# Swaps in a nanobody against a SEC-C domain-containing protein

The target is a SEC-C domain-containing protein from Pseudonocardiaceae.

Target sequence: MTLSVFWPPAEHAKLVARWPHLVAEVGATWDEHRQLVERHCALVTRAGHGVNQTPGNVADFEAFLRDNGVRKPSAEDLLAYPDLRTGPAMIPWPPARGATCWCGSGRKYKQCCRPHGLGSLD

Starting nanobody, numbered sequentially: EVQLVESGGGLVQPGGSLTLSCAASGFTFSRFHMAWYRQAPGKKRELVAAIFSDGIPLYMDSVKGRFTISRDNAKNSVYLQMNSLRAEDTAVYYCARLFYLGIGASSWGQGTLVTVSS

This is the structural model for those sequences.
Amino acid sequence: MTLSVFWPPAEHAKLVARWPHLVAEVGATWDEHRQLVERHCALVTRAGHGVNQTPGNVADFEAFLRDNGVRKPSAEDLLAYPDLRTGPAMIPWPPARGATCWCGSGRKYKQCCRPHGLGSLD
Amino acid sequence: EVQLVESGGGLVQPGGSLTLSCAASGFTFSRFHMAWYRQAPGKKRELVAAIFSDGIPLYMDSVKGRFTISRDNAKNSVYLQMNSLRAEDTAVYYCARLFYLGIGASSWGQGTLVTVSS
């Protein structure tokens, strides 16, 4: 099982506003972010891993950075964040048949994020 | 500074084998997903295979069953074993460190040339 962080819309906005240099890692907009997350989860699943999701929180991430002496986070800190969290919410991916999308849109998963993960690997 | 240095390229006959190596430095290698891309003359760079930080591989269909990607976290190295080589495998092969999400490359090596020719 692999734990994948997604950043809810308000948290993604805070993340990129606070650390613009992370845009390449998490997407410049929430639409880009949710597409990257869905594609990543699909790639991990194709590779044979199960996936659970957990929502990211900027205040929690800041506490993580402080605990590790980090002033300016990098891709390494984004990767380490879920591994070092205590008691993370665990949301199975993909959503069950007929379920609403994990992204918080209120739309059915099939018609929301699912198409972003169905593309080719290239 | 992230550095990726490929080696092991060369001239090989169709049906032959080569092993490519990539030495990585300047980052916590064990945390990152890594990949091999290739670029044939006049074509865009394309993914060949990826290896997740936990060692699980992912292959493009064109190389599945012929190529094996592996990593050695103790040596900060990624390998690509290429068997049953075909003329269409001729390309410059690049080691890549992947972005946090997806399979896009955040850093590239200089490349190593593989030529498959009679």
């Amino acid at each position: 099982m692999t734990l994948s962080v997604f950043w809810p819309p308000a948290e993604h906005a805070k993340l990129v506003a606070r650390w613009p240099h992370l845009v390449a890692e998490v997407g410049a907009t929430w639409d880009e972010h949710r597409q990257l997350v869905e594609r990543h989860c699909a790639l991990v699943t194709r590779a044979g891993h199960g996936v659970n999701q957990t929502p990211g929180n900027v205040a929690d991430f800041e506490a993580f950075l402080r605990d590790n002496g980090v002033r300016k986070p990098s891709a390494e800190d984004l990767l380490a964040y879920p591994d070092l969290r205590t008691g993370p919410a665990m949301i199975p991916w993909p959503p069950a048949r007929g379920a609403t999308c994990w992204c918080g849109s209120g739309r059915k998963y099939k018609q929301c994020c699912r198409p972003h993960g169905l593309g080719s690997l290239d | 500074e992230v550095q990726l240095v490929e080696s092991g390229g060369g001239l090989v006959q169709p049906g032959g084998s080569l092993t490519l190596s990539c030495a990585a430095s300047g980052f916590t290698f064990s945390r990152f997903h890594m990949a091999w891309y290739r670029q044939a003359p006049g074509k865009k760079r394309e993914l060949v295979a990826a290896i997740f930080s936990d060692g699980i591989p992912l292959y493009m269909d064109s190389v599945k069953g012929r190529f094996t990607i592996s990593r050695d976290n103790a040596k900060n190295s990624v390998y690509l074993q290429m068997n049953s080589l075909r003329a269409e495998d001729t390309a410059v092969y690049y080691c890549a460190r992947l972005f946090y999400l997806g399979i896009g490359a955040s850093s590239w090596g200089q490349g190593t040339l593989v030529t498959v020719s009679s």

All structures and binding outcomes here are computed predictions and have not been measured.

## F32Y + Y100G

Binder F32 in CDR1 rests on target A75, E76 and L79. Y100 in CDR3 touches target E25, V26, L78 and L79, and its backbone hydrogen-bonds to E25. What happens when one ring gains a hydroxyl and the other is removed?

Result: The mutant scores far below the starting design, which remains the baseline. No reliable pose emerges. Glycine probably leaves a hydrophobic patch uncovered and loosens the loop, though F32Y may contribute.

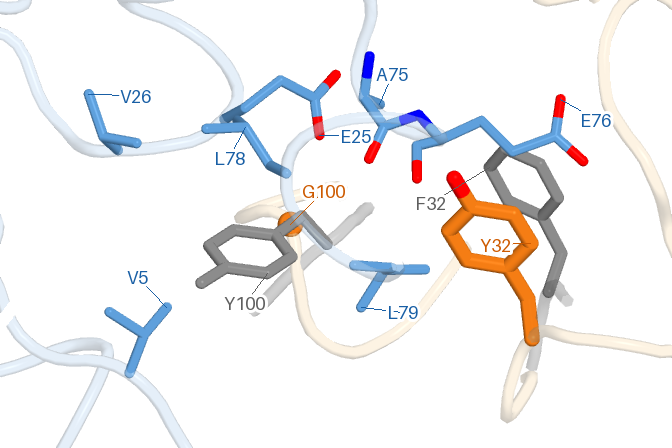
F32Y + Y100G, with old side chains gray, new ones orange and target residues, including E25, E76 and L79, blue. Throughout, dashed lines are the polar contacts of just the one model drawn; the description keeps to bonds found in a majority of the models.

## L58N

Binder L58 in CDR2 lies against target R46. Can a polar amide of similar size replace it?

Result: The calculation disfavors this swap and gives no dependable pose. Leucine plausibly suits the hydrocarbon stretch of arginine better than asparagine does.

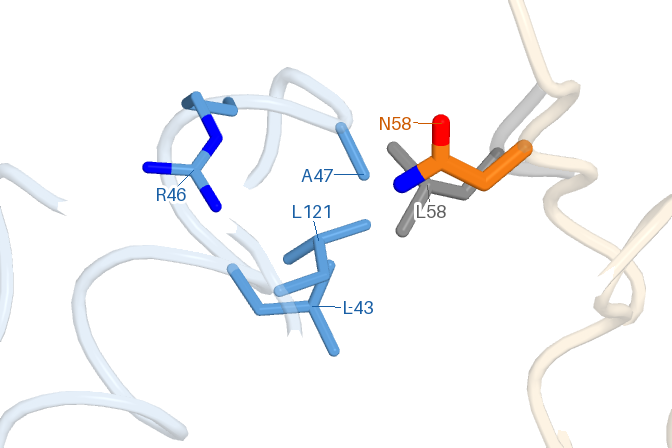
L58N beside target L43, R46, A47 and L121.

## D54A + F99V

Binder D54 hydrogen-bonds to target H49, while F99 touches target A24 and E25. How do two smaller, nonpolar side chains fare?

Result: They score below the baseline. The mutant's placement is uncertain, so the contacts cannot show which swap is responsible or why.

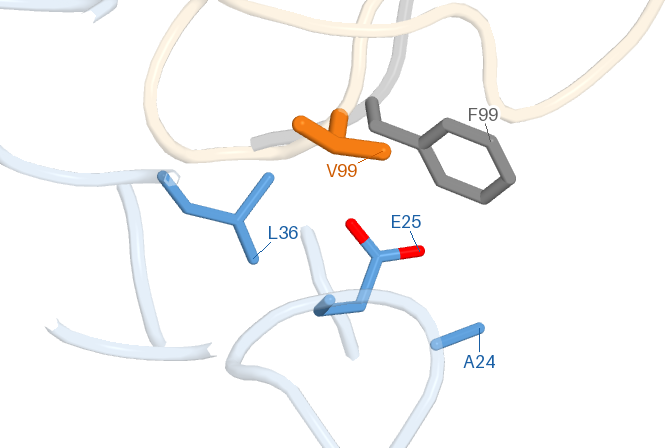
F99V near target A24, E25 and L36.

## I56L + F99W

Binder I56 sits against target A47 and H49, and F99 against target A24 and E25. What comes of moving a branch and enlarging the ring?

Result: This pair is inferior by the score, with no trustworthy pose to show why.

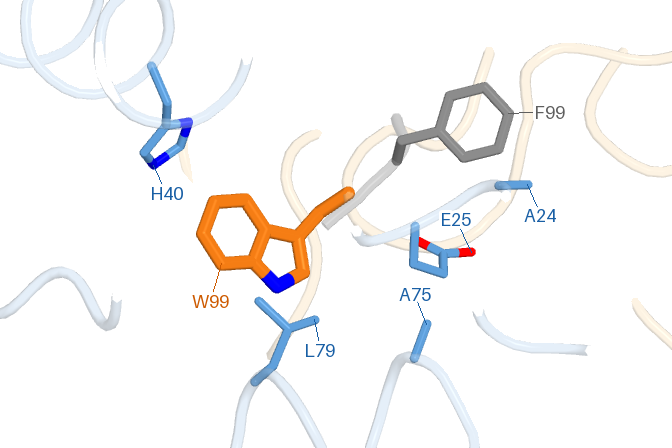
F99W overlaid on the baseline pose, near target A24, E25 and H40.

## F99W

Here the binder keeps I56, and only the ring beside target A24 and E25 changes. What does tryptophan do alone?

Result: It also scores below the baseline, again without a settled pose. The indole may be too bulky here, which could account for the previous result too.

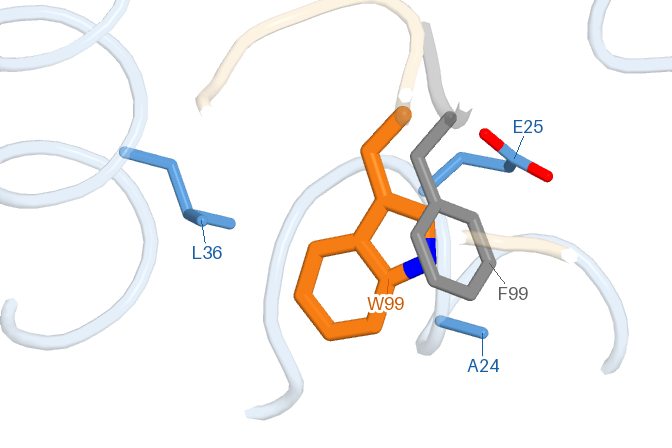
F99W beside target A24, E25 and L36.

## F99N + I103N

In CDR3, F99 meets target A24 and E25, and I103 meets target L43 and L121. Can asparagine serve at both positions?

Result: The mutant is disfavored by the calculation and cannot be placed reliably. An amide probably matches the two target leucines poorly, but neither swap is tested alone.

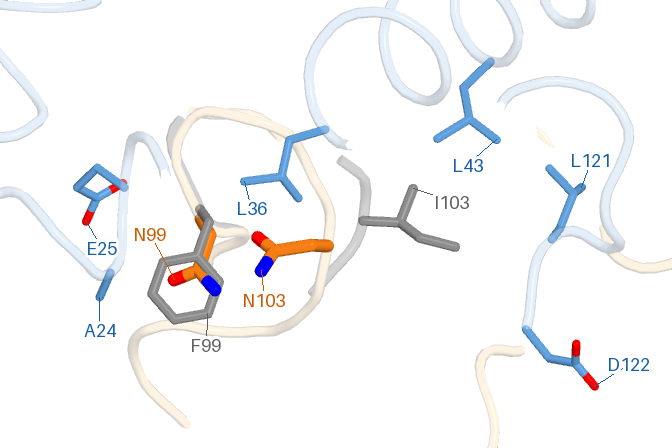
F99N + I103N overlaid on the baseline pose, with target A24, E25, L43 and L121.

## R31L + D54E

Binder R31 touches target A80, and D54 hydrogen-bonds to target H49. What follows from trading the positive charge for leucine and lengthening the acid?

Result: The mutant scores far above the starting design and becomes the baseline. L31 covers target E76, L79 and A80, while E54 gives up the hydrogen bond and only grazes target T2. Broader nonpolar packing on the helix is a plausible cause, although the two swaps' effects cannot be separated.

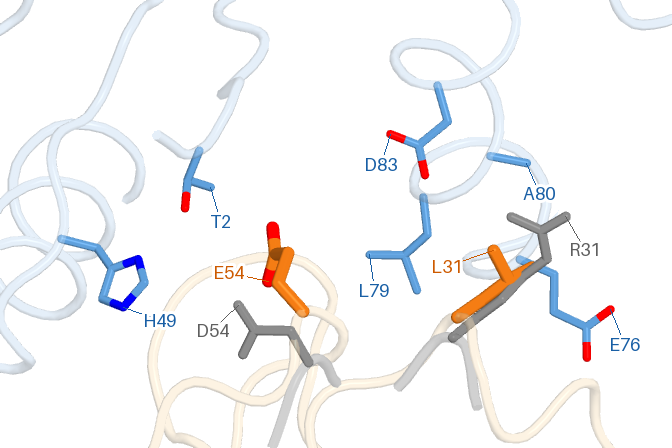
R31L + D54E with target T2, H49, E76, L79 and A80.

## T28K + L58T

Binder T28 hydrogen-bonds to target E76 through both backbone and side chain. In this baseline, L58 contacts target L43, R46, A47 and L121. How do lysine and threonine compare?

Result: They are far inferior by the score. K28 touches target E76 without either hydrogen bond, and T58 merely brushes target L43. Binder M60 also loses target L121, and binder G102 its bond to target H40. A positive charge near E76 apparently cannot offset these losses.

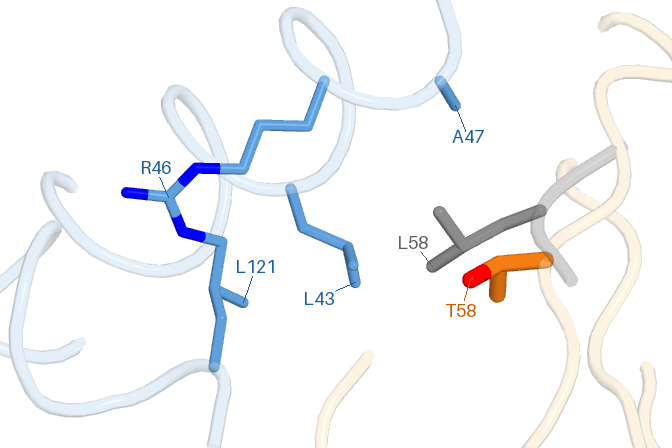
L58T among target L43, R46, A47 and L121.

## Y100H + G102M

Binder Y100 covers target E25, V26, L78 and L79, and the G102 backbone hydrogen-bonds to target H40. What if the ring shrinks and glycine gains a side chain?

Result: The calculation disfavors the pair. H100 keeps its backbone bond to target E25 but packs only against L79, and M102 touches target H40 without the bond. New contacts appear, including a hydrogen bond from binder H33 to target H40, but binder L58 loses target R46, A47 and L121. The changed loop may shift how the nanobody sits.

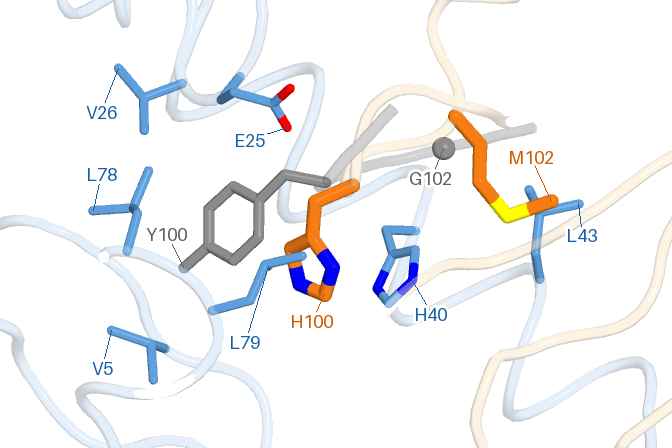
Y100H + G102M with target E25, V26, H40 and L79.

## L31R + F99G

Binder L31 lies along target E76, L79 and A80, and F99 now touches target A24. What happens when arginine returns and the ring goes?

Result: The mutant scores far below the baseline and has no convincing pose. Lost leucine packing and a more flexible CDR3 are both possible causes.

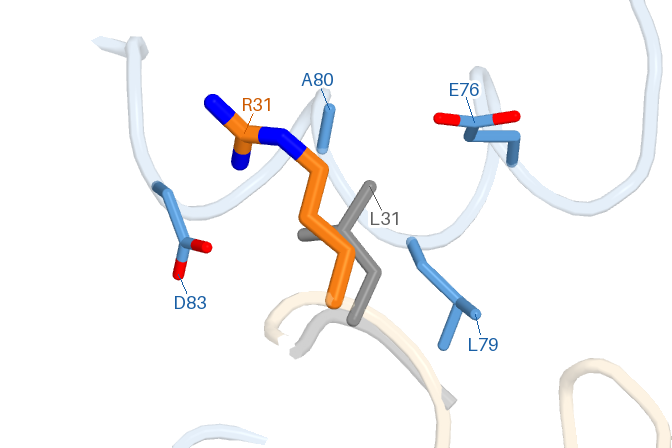
L31R beside target E76, L79, A80 and D83.

## L31Y + Y100L

Binder L31 and Y100 both touch target L79, with L31 also reaching target A80 and Y100 target V26 and L78. Can leucine and tyrosine trade places?

Result: The exchange is strongly disfavored by the calculation, and its geometry is unresolved. Both residues can pack against nonpolar surfaces, so shape probably matters at one or both sites.

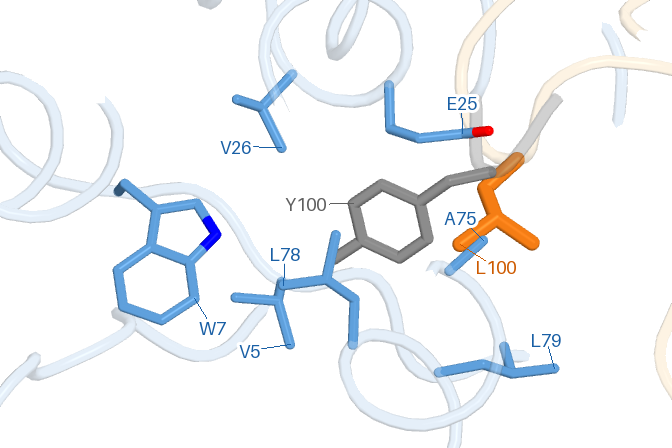
Y100L near target E25, V26, L78 and L79.

## I56A + F99K

Binder I56 contacts target A47 and H49, and F99 contacts target A24. How do a methyl group and a flexible positive side chain fare?

Result: Superior by the score, this mutant becomes the baseline. A56 keeps both contacts, while K99 only skims target A24 and E25. Binder T28, H33 and E54 gain packing on target E76, H40 and T2 respectively, though T28 loses its backbone bond. Alanine may allow closer seating, and lysine may complement the charge of target E25, but no salt bridge is modelled.

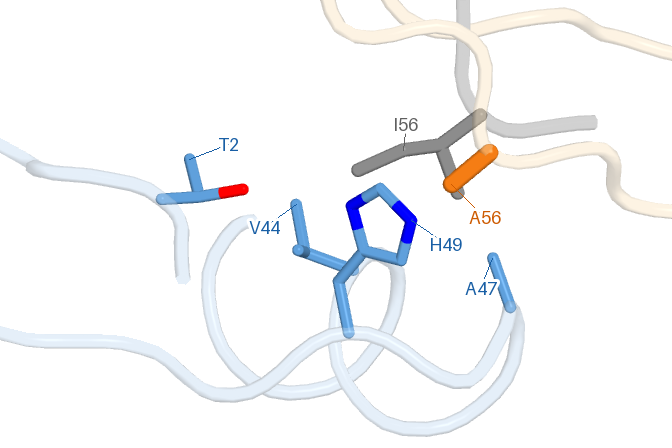
I56A with target T2, V44, A47 and H49.

## L101Y

Binder L101 nestles against L36 and H40 on a target helix. What does a larger, aromatic residue do here?

Result: Tyrosine scores far below the baseline. Yet it touches target V26, H33, L36, V37 and H40 and hydrogen-bonds to the target V5 backbone, while binder D61 gains a salt bridge to target R46. Binder T28, L31 and A56 each lose some packing. The contacts do not readily explain so large a drop; crowding is one possibility.

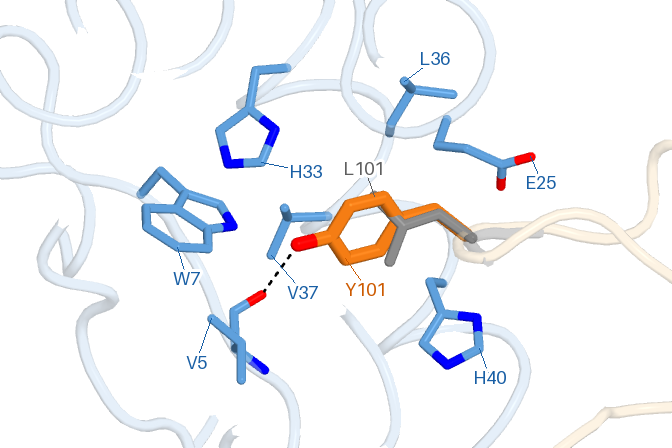
L101Y among target V5, H33, L36, V37 and H40.

## Y100V

Binder Y100 still spans target E25, V26, L78 and L79. Can a short, branched side chain take its place?

Result: The calculation favors valine, which joins the baseline. V100 keeps the backbone bond to target E25 and trades contact with target V26 for A75. Binder L58 gains target L43, and binder L101 gains target V37. Compact beta-branching may help the loop settle. Being smaller than tyrosine may not suffice, since glycine, histidine and leucine all score below their baselines, albeit alongside other swaps.

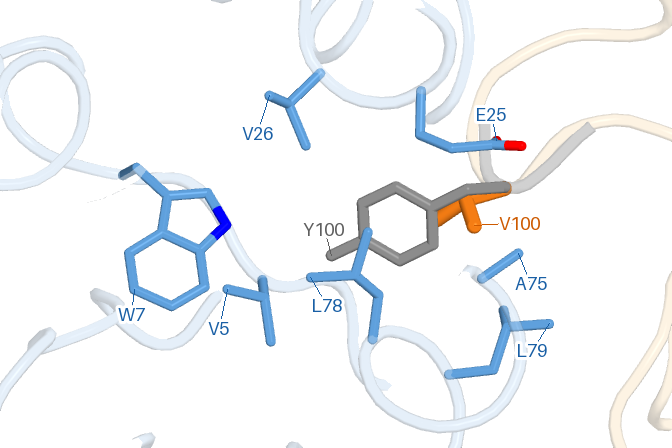
Y100V with target E25, V26, A75, L78 and L79.

## L31S + A56R

Binder L31 covers target E76, L79 and A80, and A56 adjoins target A47 and H49. What do a small polar residue and a long charged one bring?

Result: By the score, the mutant is far inferior, and no firm pose is found. Serine may forfeit helix packing, and arginine may crowd the CDR2 contact.

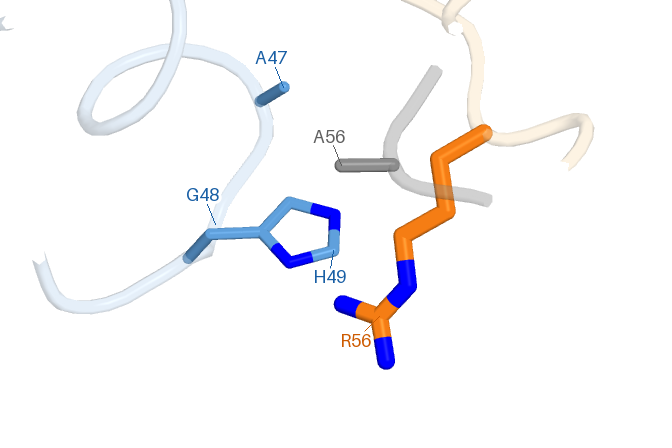
A56R beside target A47, G48 and H49.

## F27K + V100Y

Binder F27 makes only glancing contact with target E76, while V100 meets target E25, A75, L78 and L79. How does lysine fare alongside a restored tyrosine?

Result: The calculation strongly disfavors this mutant. K27 has no lasting target contact, and Y100 resumes its earlier ones. Binder L31, L58 and L101 lose target E76, L43 and V37 respectively. The drop exceeds the gain from Y100V, suggesting that F27 also matters, perhaps by supporting the shape of CDR1.

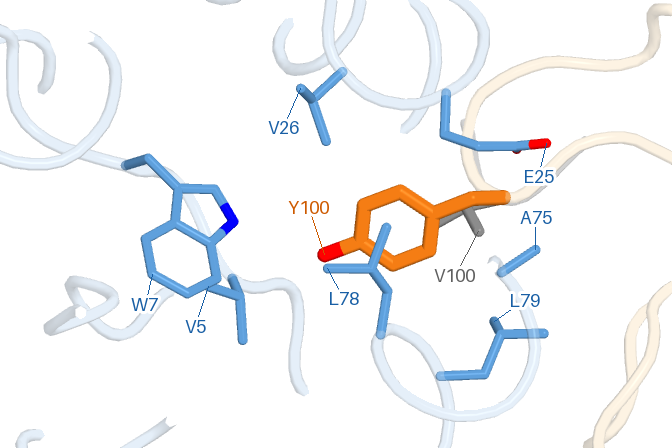
V100Y near target E25, V26, A75, L78 and L79.

## R31L + D54E + I56A + F99K + Y100V

The best design in the series carries these swaps. It scores far above the start, and its interface is predicted with confidence.

Final sequence: EVQLVESGGGLVQPGGSLTLSCAASGFTFSLFHMAWYRQAPGKKRELVAAIFSEGAPLYMDSVKGRFTISRDNAKNSVYLQMNSLRAEDTAVYYCARLKVLGIGASSWGQGTLVTVSS

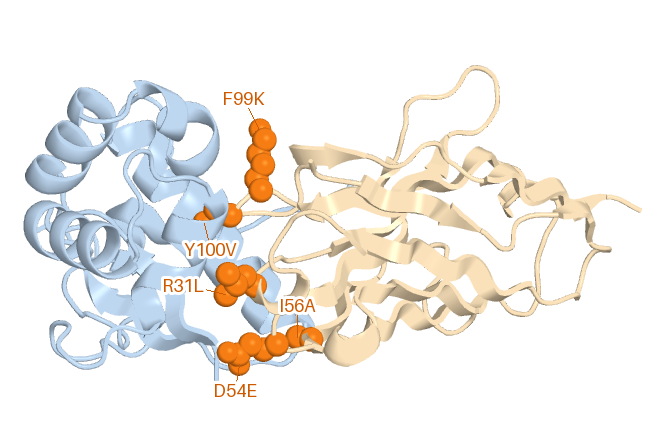
The whole complex, with the target pale blue, the binder pale orange and side chains that differ from the start as orange spheres.

## What the predictions favor

Along the target helix from A75 to A80, the predictions favor nonpolar packing by binder L31, F32 and a compact V100, with binder T28 hydrogen-bonding to target E76.

On the target helix from L36 to A47, they favor hydrophobic side chains: binder F52, L58, L101 and I103, with L58 and M60 also covering target L121. Backbone hydrogen bonds from binder V100 to target E25 and from binder G102 to target H40 anchor CDR3. Binder E54, A56 and K99 are accommodated, although each arrives in a pair and its own contribution is unknown.

For predicted binding, avoid polar replacements for binder L58, tryptophan at 99 and tyrosine at 101. Paired swaps also caution against replacing binder F27 or L31, or placing arginine at 56 or glycine at 99 or 100. Side chains that let the whole interface settle appear to count for more than extra contacts at a single position.